# Editing a minibinder against Immunity protein 53

A tyrosine on a target loop, touched by both helices of the starting binder, is the landmark of this site. The target is Immunity protein 53 of a polymorphic toxin system from Bacteroidota, and the design is a 70-residue minibinder. All structures and binding effects here are computed; none come from measurements.

Target sequence: MKIFISPLAKPDWAVDKDVFIEALRTNWKEVIINKIEDESRKYSFTWSITQNDKDVLEGKLDKDGSTFVLESEDYLLLYKCSLYCREFMPSTAHIIFYDENYSFNLELNDKLSKKDFIDVL

Starting binder: MSKKEKESLKEILKEMIEGLKSERYQLQSDYYASKKNGSNKELKKQFKKDFKELSDAIDFAQSLYDELND

The predicted pose of the binder on its target:
Amino acid sequence: MKIFISPLAKPDWAVDKDVFIEALRTNWKEVIINKIEDESRKYSFTWSITQNDKDVLEGKLDKDGSTFVLESEDYLLLYKCSLYCREFMPSTAHIIFYDENYSFNLELNDKLSKKDFIDVL
Amino acid sequence: MSKKEKESLKEILKEMIEGLKSERYQLQSDYYASKKNGSNKELKKQFKKDFKELSDAIDFAQSLYDELND
């Protein structure tokens, strides 16, 4: 499942990528992070979480610092990482998650239950 | 194409991408507002089409921008 985590409206803020990356290393000991220094590229960095030597989640932050892209077949991990990403966006922002075809969309906040997240996928 | 022309085209593409992204955000905000007043199958279908068209245009402009950096 591939999802996008984005503000509902054009933001006047951006995720601090260096803060996010540092926190990733603290929270996910088996994370692999690839910084993309070329400012022309669509994404500013990517990361991968591994379990048992297998990539179980991939994440990306767009170059504007506003949209995370997460991809995983582990829906619990997808939920946990989605809430994690949300923490680095302003608490006052209206943040949504949606799939590639926009078949669903829902607000993402710290009140969103695991059940409500997984049931919409 | 000269270095100066290439840099000018890059700025045009950058501005186009920013404008298309702004338009896509506006489309998304309008859809969310209209969904509050009652969901509609045709409204969702039109939104999905328009959102995809904007997303495809952004991706195309980005690919041209990337090409100019190579």

That tyrosine is target Y102. Binder helix 1 also covers target P7 to P11, while helix 2 reaches target S40, R41 and K42. Residues belong to the binder unless marked as the target's. Each step edits the incumbent, the best design so far.

Step 1. The S29->E/F47->P variant's predicted affinity sinks far below the starting design's. E29 trades a hydrogen bond to the target L8 backbone for packing against target L8 and A9. Position 47 and Q28 both lose target Y102. Proline, lacking a backbone NH, may distort helix 2 as well as removing a ring. Neither edit is kept.

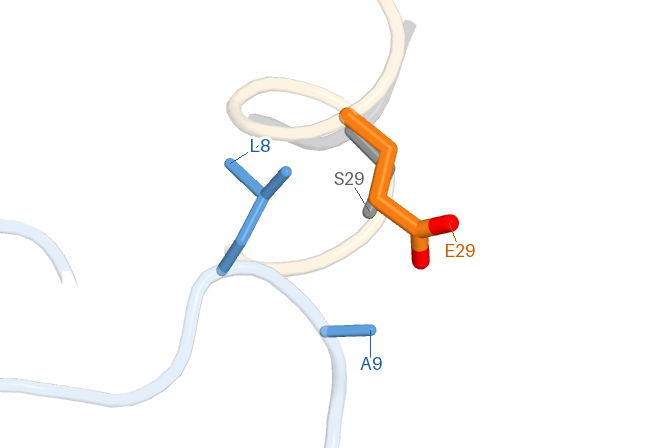
S29->E beside target L8 and A9, with the old side chain gray, the new one orange and target residues blue. Throughout, dashed lines are the polar contacts of just the one model drawn; the text counts only contacts that most of the models share.

Step 2. Let's talk about S29->E/Y32->H. The pair is predicted to help binding, and this variant becomes the incumbent. E29 rests against target A9. The smaller H32 gives up target H94, I96 and N105, but keeps target L8 and hydrogen-bonds to target Y102. That bond may outweigh the lost packing, though neither edit is isolated. E29's presence here points to proline as the trouble in step 1.

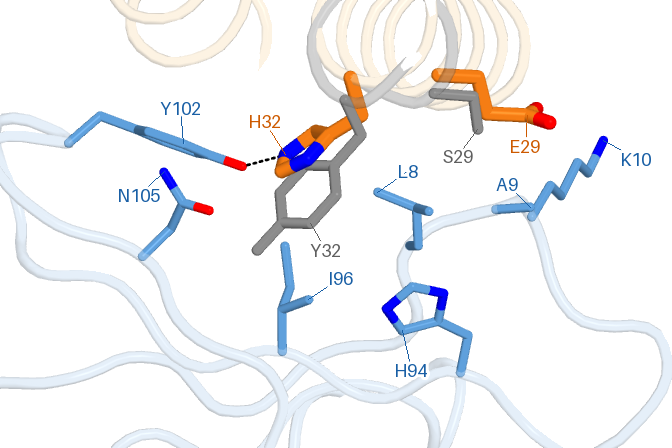
Y32->H and S29->E near target L8, A9, H94, I96, Y102 and N105.

Step 3. In our calculations, K44->P/F47->W is predicted to weaken binding greatly, so it is dropped. P44 loses lysine's hydrogen bond to the target S103 backbone. W47 still meets target Y102, and L43 joins it, suggesting that helix 2 shifts around the proline or the larger ring.

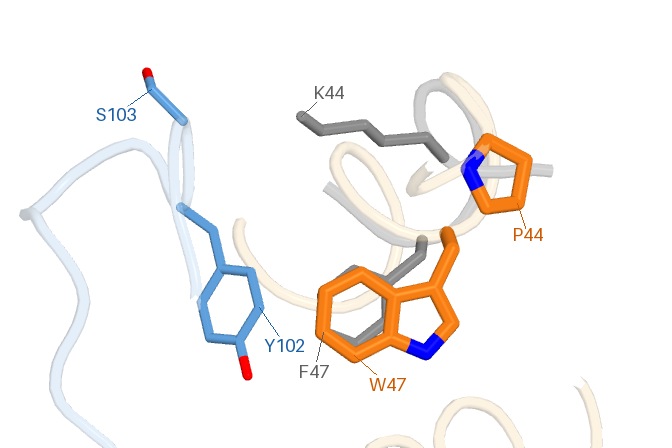
F47->W and K44->P beside target Y102 and S103.

Step 4. With Q28->Y/K44->Q in place, the binder is expected to bind far worse, and the incumbent stands. The variant cannot be placed reliably, so its contacts are unknown. Q28 normally hydrogen-bonds to target Y102 and the backbone of target P7 and L8, an arrangement a bulky tyrosine probably cannot reproduce. K44's bond to target S103 is also at stake.

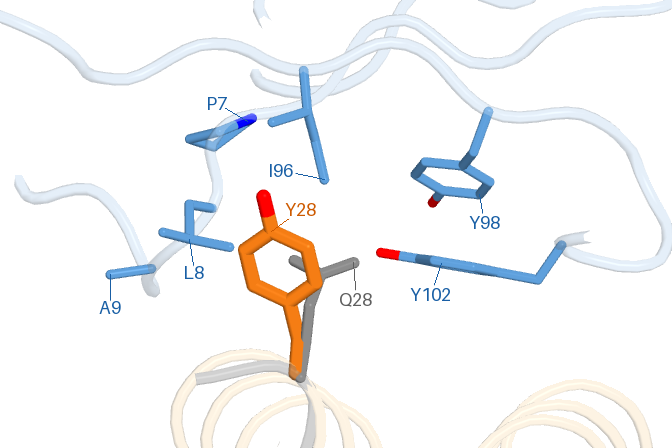
Q28->Y, laid onto the earlier design's pose, near target P7, L8 and Y102.

Step 5. The Y25->F/K44->R/F47->Y/Y65->W variant's computed affinity falls far below the incumbent's. F25 still lies along target P7 and A9 to P11, but lacks the hydroxyl that bonds to target S66. R44 leaves the target S103 backbone to join Y47 against target Y102. W65 stays on target S40, while Q62 and N69 lose their hydrogen bonds nearby. These scattered polar losses may add up.

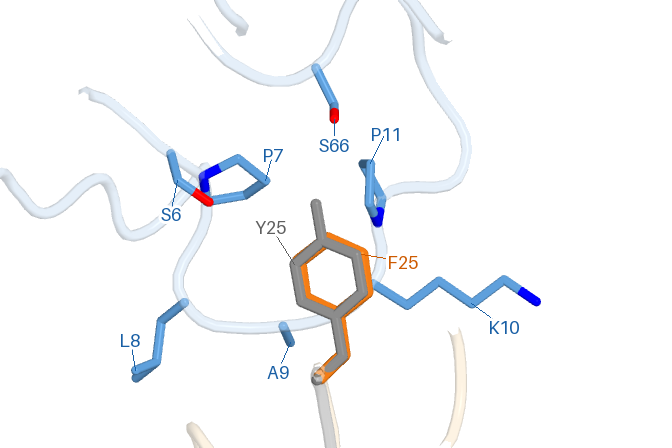
Y25->F beside target S6 to P11 and S66.

Step 6. Consider Y25->F/E29->S/H32->V/D56->S. It hurts predicted binding and is discarded. F25 again forfeits the bond to target S66, and V32 keeps target L8 but cannot hydrogen-bond to target Y102. S29 only grazes target L8 and A9, and position 56 has no lasting contact either way. Extra packing by Q28 apparently fails to compensate.

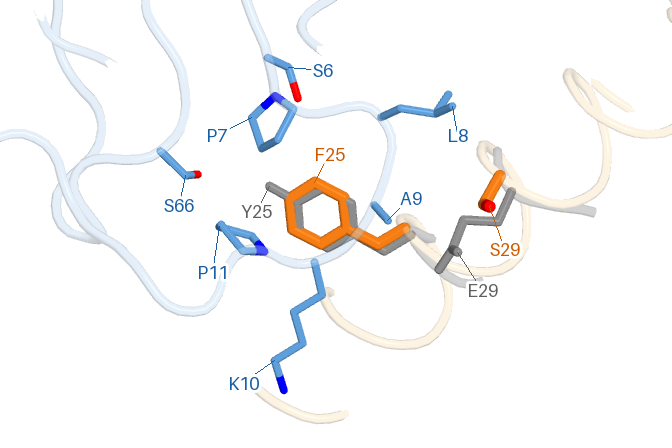
Y25->F and E29->S beside target S6 to P11 and S66.

Step 7. In our calculations, S22->T/Q28->E/K35->E/F47->W is predicted to weaken binding sharply. No trustworthy complex emerges. The original residues engage target K10, P7, L8, N105 and Y102, so much changes at once. One suspect is E28, which matches glutamine's shape but, when charged, cannot donate hydrogen bonds to backbone carbonyls.

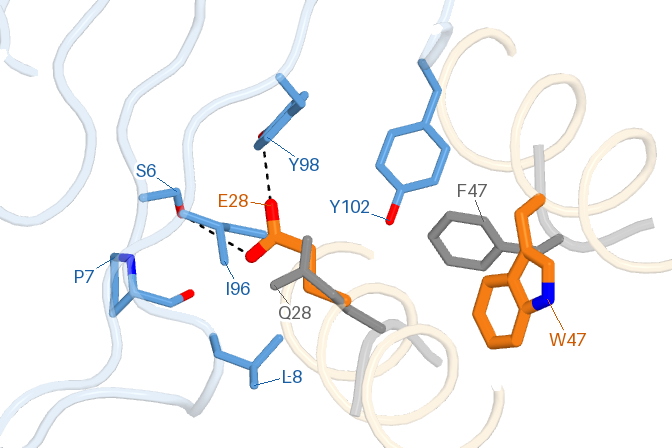
Q28->E and F47->W near target P7, L8, Y98 and Y102.

Step 8. With Q62->W/N69->K in place, modelled binding is about the same, so the incumbent stays. W62 exchanges hydrogen bonds with target S40 and K63 for packing along target S40 to K42. K69 swaps a bond to target S40 for a salt bridge with target D38. Gains and losses seem to cancel.

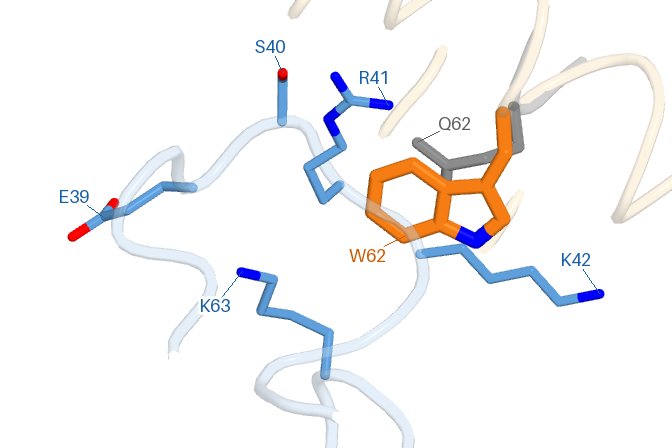
Q62->W beside target S40, R41, K42 and K63.

Step 9. The K35->L/F47->W variant's predicted affinity drops far below the incumbent's. L35 cannot keep lysine's hydrogen bond to target N105. W47 loses steady contact with target Y102, which Y31 now touches, and K44 releases target S103. Tryptophan may be too bulky here, though the loss at position 35 could also matter.

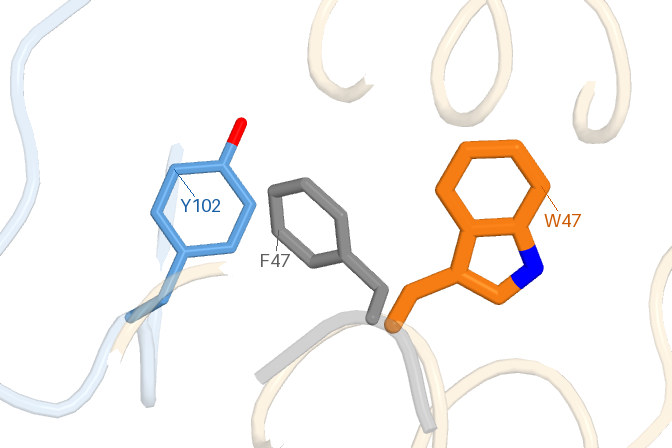
F47->W and target Y102.

Step 10. Let's talk about K10->L/K14->L/Q62->H/Y65->H. It improves predicted binding, and all four edits enter the incumbent. L14 gains contact with target S40, while binder position 10 still makes none. H62 stays against target K42 without glutamine's hydrogen bonds, and H65 keeps target S40. N69 loses its bond to target S40, and E18 now sits near the like-charged target D64. These contacts hardly explain the gain; leucine's packing and helix preference may contribute.

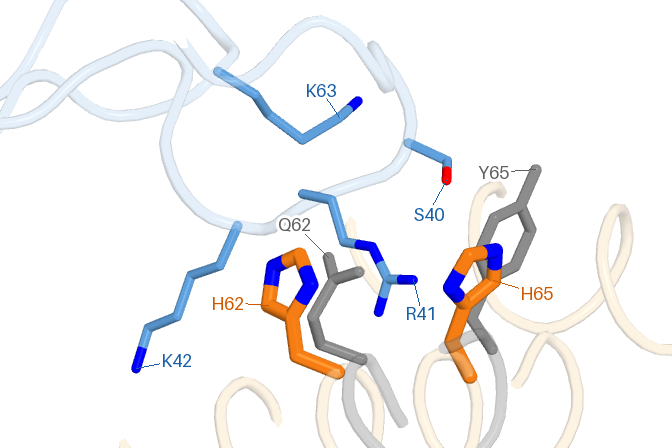
Q62->H and Y65->H beside target S40, R41, K42 and K63.

Step 11. In our calculations, E29->D/D70->I is predicted to weaken binding, and is set aside. The shorter D29 only brushes target L8 and A9. I70 gives up the salt bridge to target R41, and D66 stops packing against that arginine. Lost reach and lost charge pairing are both plausible causes.

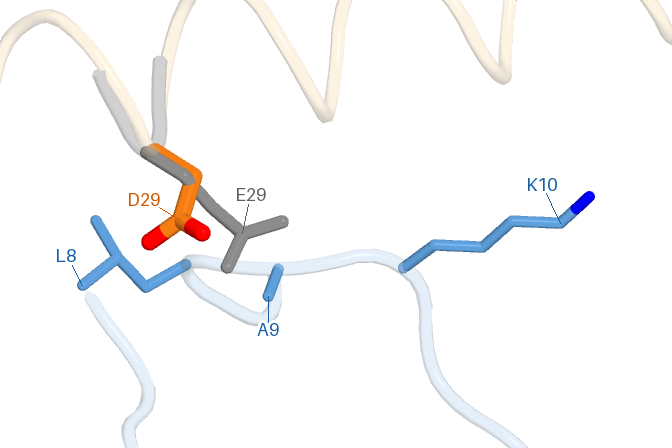
E29->D beside target L8, A9 and K10.

Step 12. With L14->F/E29->D in place, the binder is expected to bind far worse. F14 loses leucine's contact with target S40, and D29 again scarcely reaches target A9. The steeper fall than in step 11 hints that a rigid ring fits position 14 poorly.

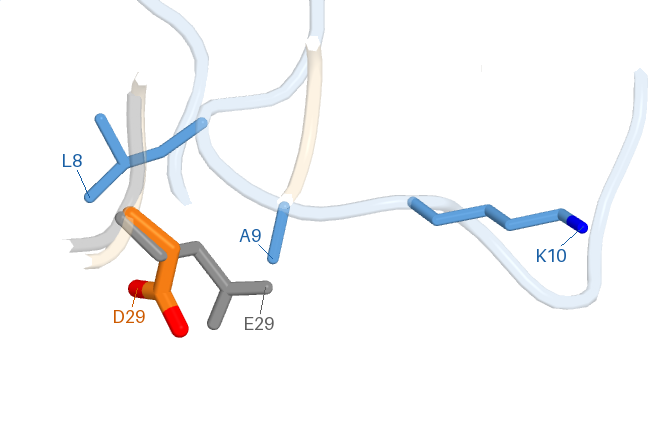
E29->D near target L8, A9 and K10.

Step 13. The E18->Q/F51->H variant's computed affinity sinks below the incumbent's. Q18 replaces a like-charge encounter with a hydrogen bond to target D64, which looks favorable. H51 still touches target Y98 and Y102, but Q28 loses its packing against target L8 and its bond to target Y102. A more polar ring may unsettle this aromatic cluster.

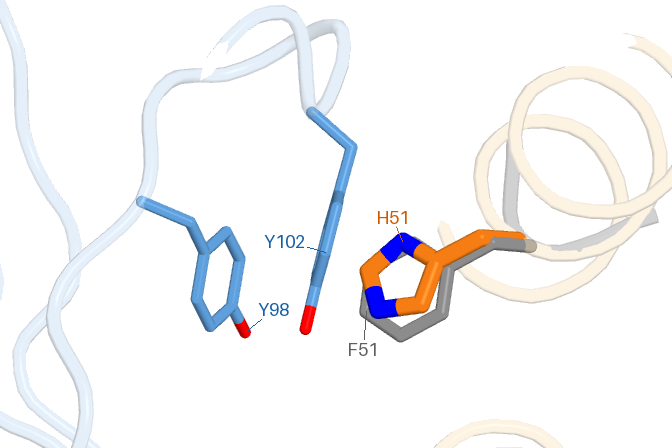
F51->H beside target Y98 and Y102.

Step 14. Consider S22->D/H32->R/F47->E/H62->N. It badly hurts predicted binding. D22 turns a hydrogen bond with target K10 into a salt bridge, and N62 keeps target K42. However, R32 loses the bond to target Y102, and E47 hardly reaches that ring. Y25 and Q28 also lose bonds to target S66 and P7, respectively. A new charge pair apparently cannot offset this disruption.

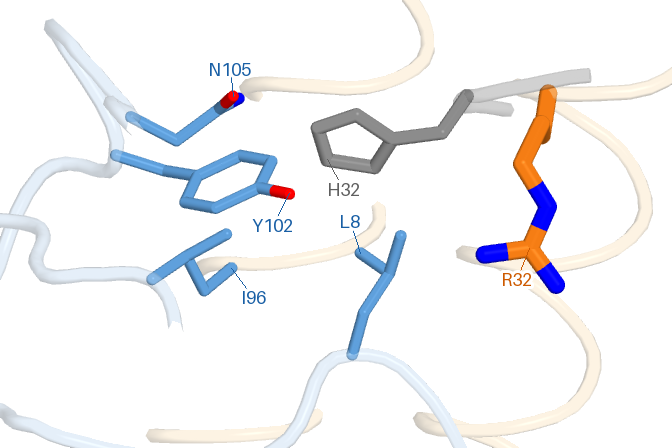
H32->R near target L8, I96, Y102 and N105.

Step 15. In our calculations, L14->A/H32->Y/H62->W/N69->K is predicted to leave binding about unchanged, and is not adopted. A14 loses target S40. Y32 bonds to target N105 instead of target Y102 and regains target I96. W62 spreads over target S40 to K42 and K63, while K69 pairs with target D38. Y25 loses its bond to target S66, so that loss can seemingly be absorbed.

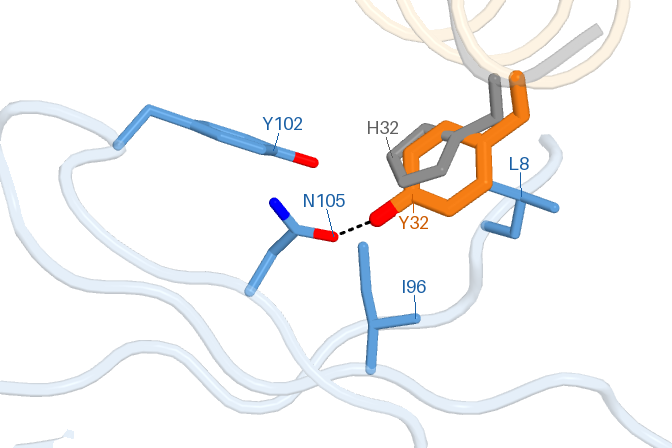
H32->Y near target L8, I96, Y102 and N105.

Step 16. With L14->M/Y25->L in place, modelled binding is far worse. L25 retains target A9 and K10 but loses target P7, P11 and S66, perhaps because leucine cannot span the two prolines as a flat ring does. M14 only skims target S40, H65 leaves it, and S22 loses its bond to target K10.

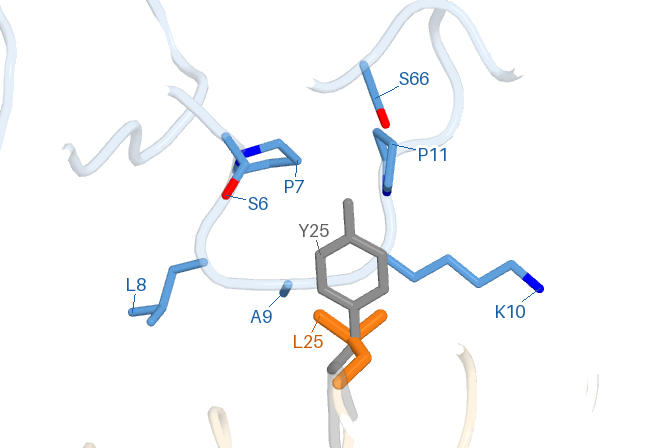
Y25->L beside target S6 to P11 and S66.

Step 17. The Y25->R/K52->L/D59->Y/H62->T variant's predicted affinity falls far below the incumbent's. Its placement is too uncertain for contacts to be read. K52 has little contact to lose, but removing the Y25 ring, along with D59's salt bridge and H62's packing at target K42, could undermine both helices' footing.

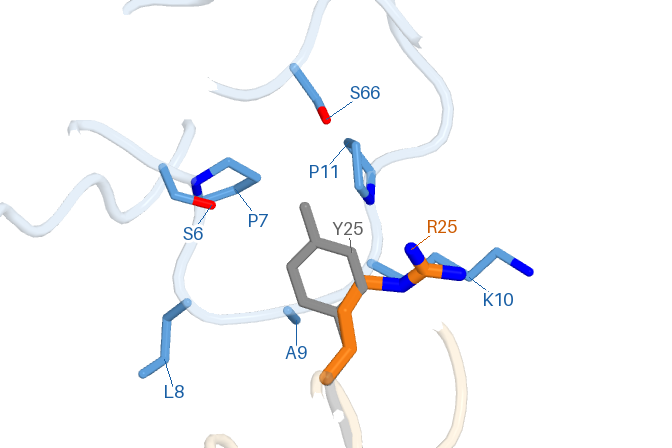
Y25->R, laid onto the earlier design's pose, near target S6 to P11 and S66.

The best design comes from step 10 and carries K10->L/K14->L/S29->E/Y32->H/Q62->H/Y65->H. It is predicted to bind far better than the start, with a confidently modelled interface.

Final binder: MSKKEKESLLEILLEMIEGLKSERYQLQEDYHASKKNGSNKELKKQFKKDFKELSDAIDFAHSLHDELND

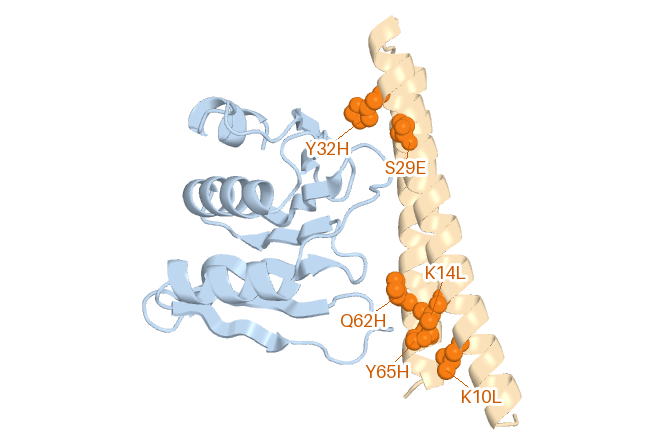
The final complex, with the target pale blue, the binder pale orange and side chains that differ from the start as orange spheres.

The predictions favor a binder that surrounds target Y102 while holding target P7 to P11. That means tyrosine at 25 across the prolines, glutamine at 28 for backbone hydrogen bonds, and phenylalanines at 47 and 51 against target Y102. Glutamate at 29 with histidine at 32 is favored, although tyrosine at 32 holds level alongside other edits.

Around this core, the best design pairs K21 with target D64, D59 with target K42, and D66 and D70 with target R41, while K35 bonds to target N105. Near target S40, it uses leucine at 14 and histidines at 62 and 65, with 62 and 69 appearing adaptable.

The predictions disfavor variants with proline in helix 2, replacements at 25, 28, 47 or 51, aspartate at 29, or phenylalanine or methionine at 14. Because every step combines edits, each single-position preference remains an inference.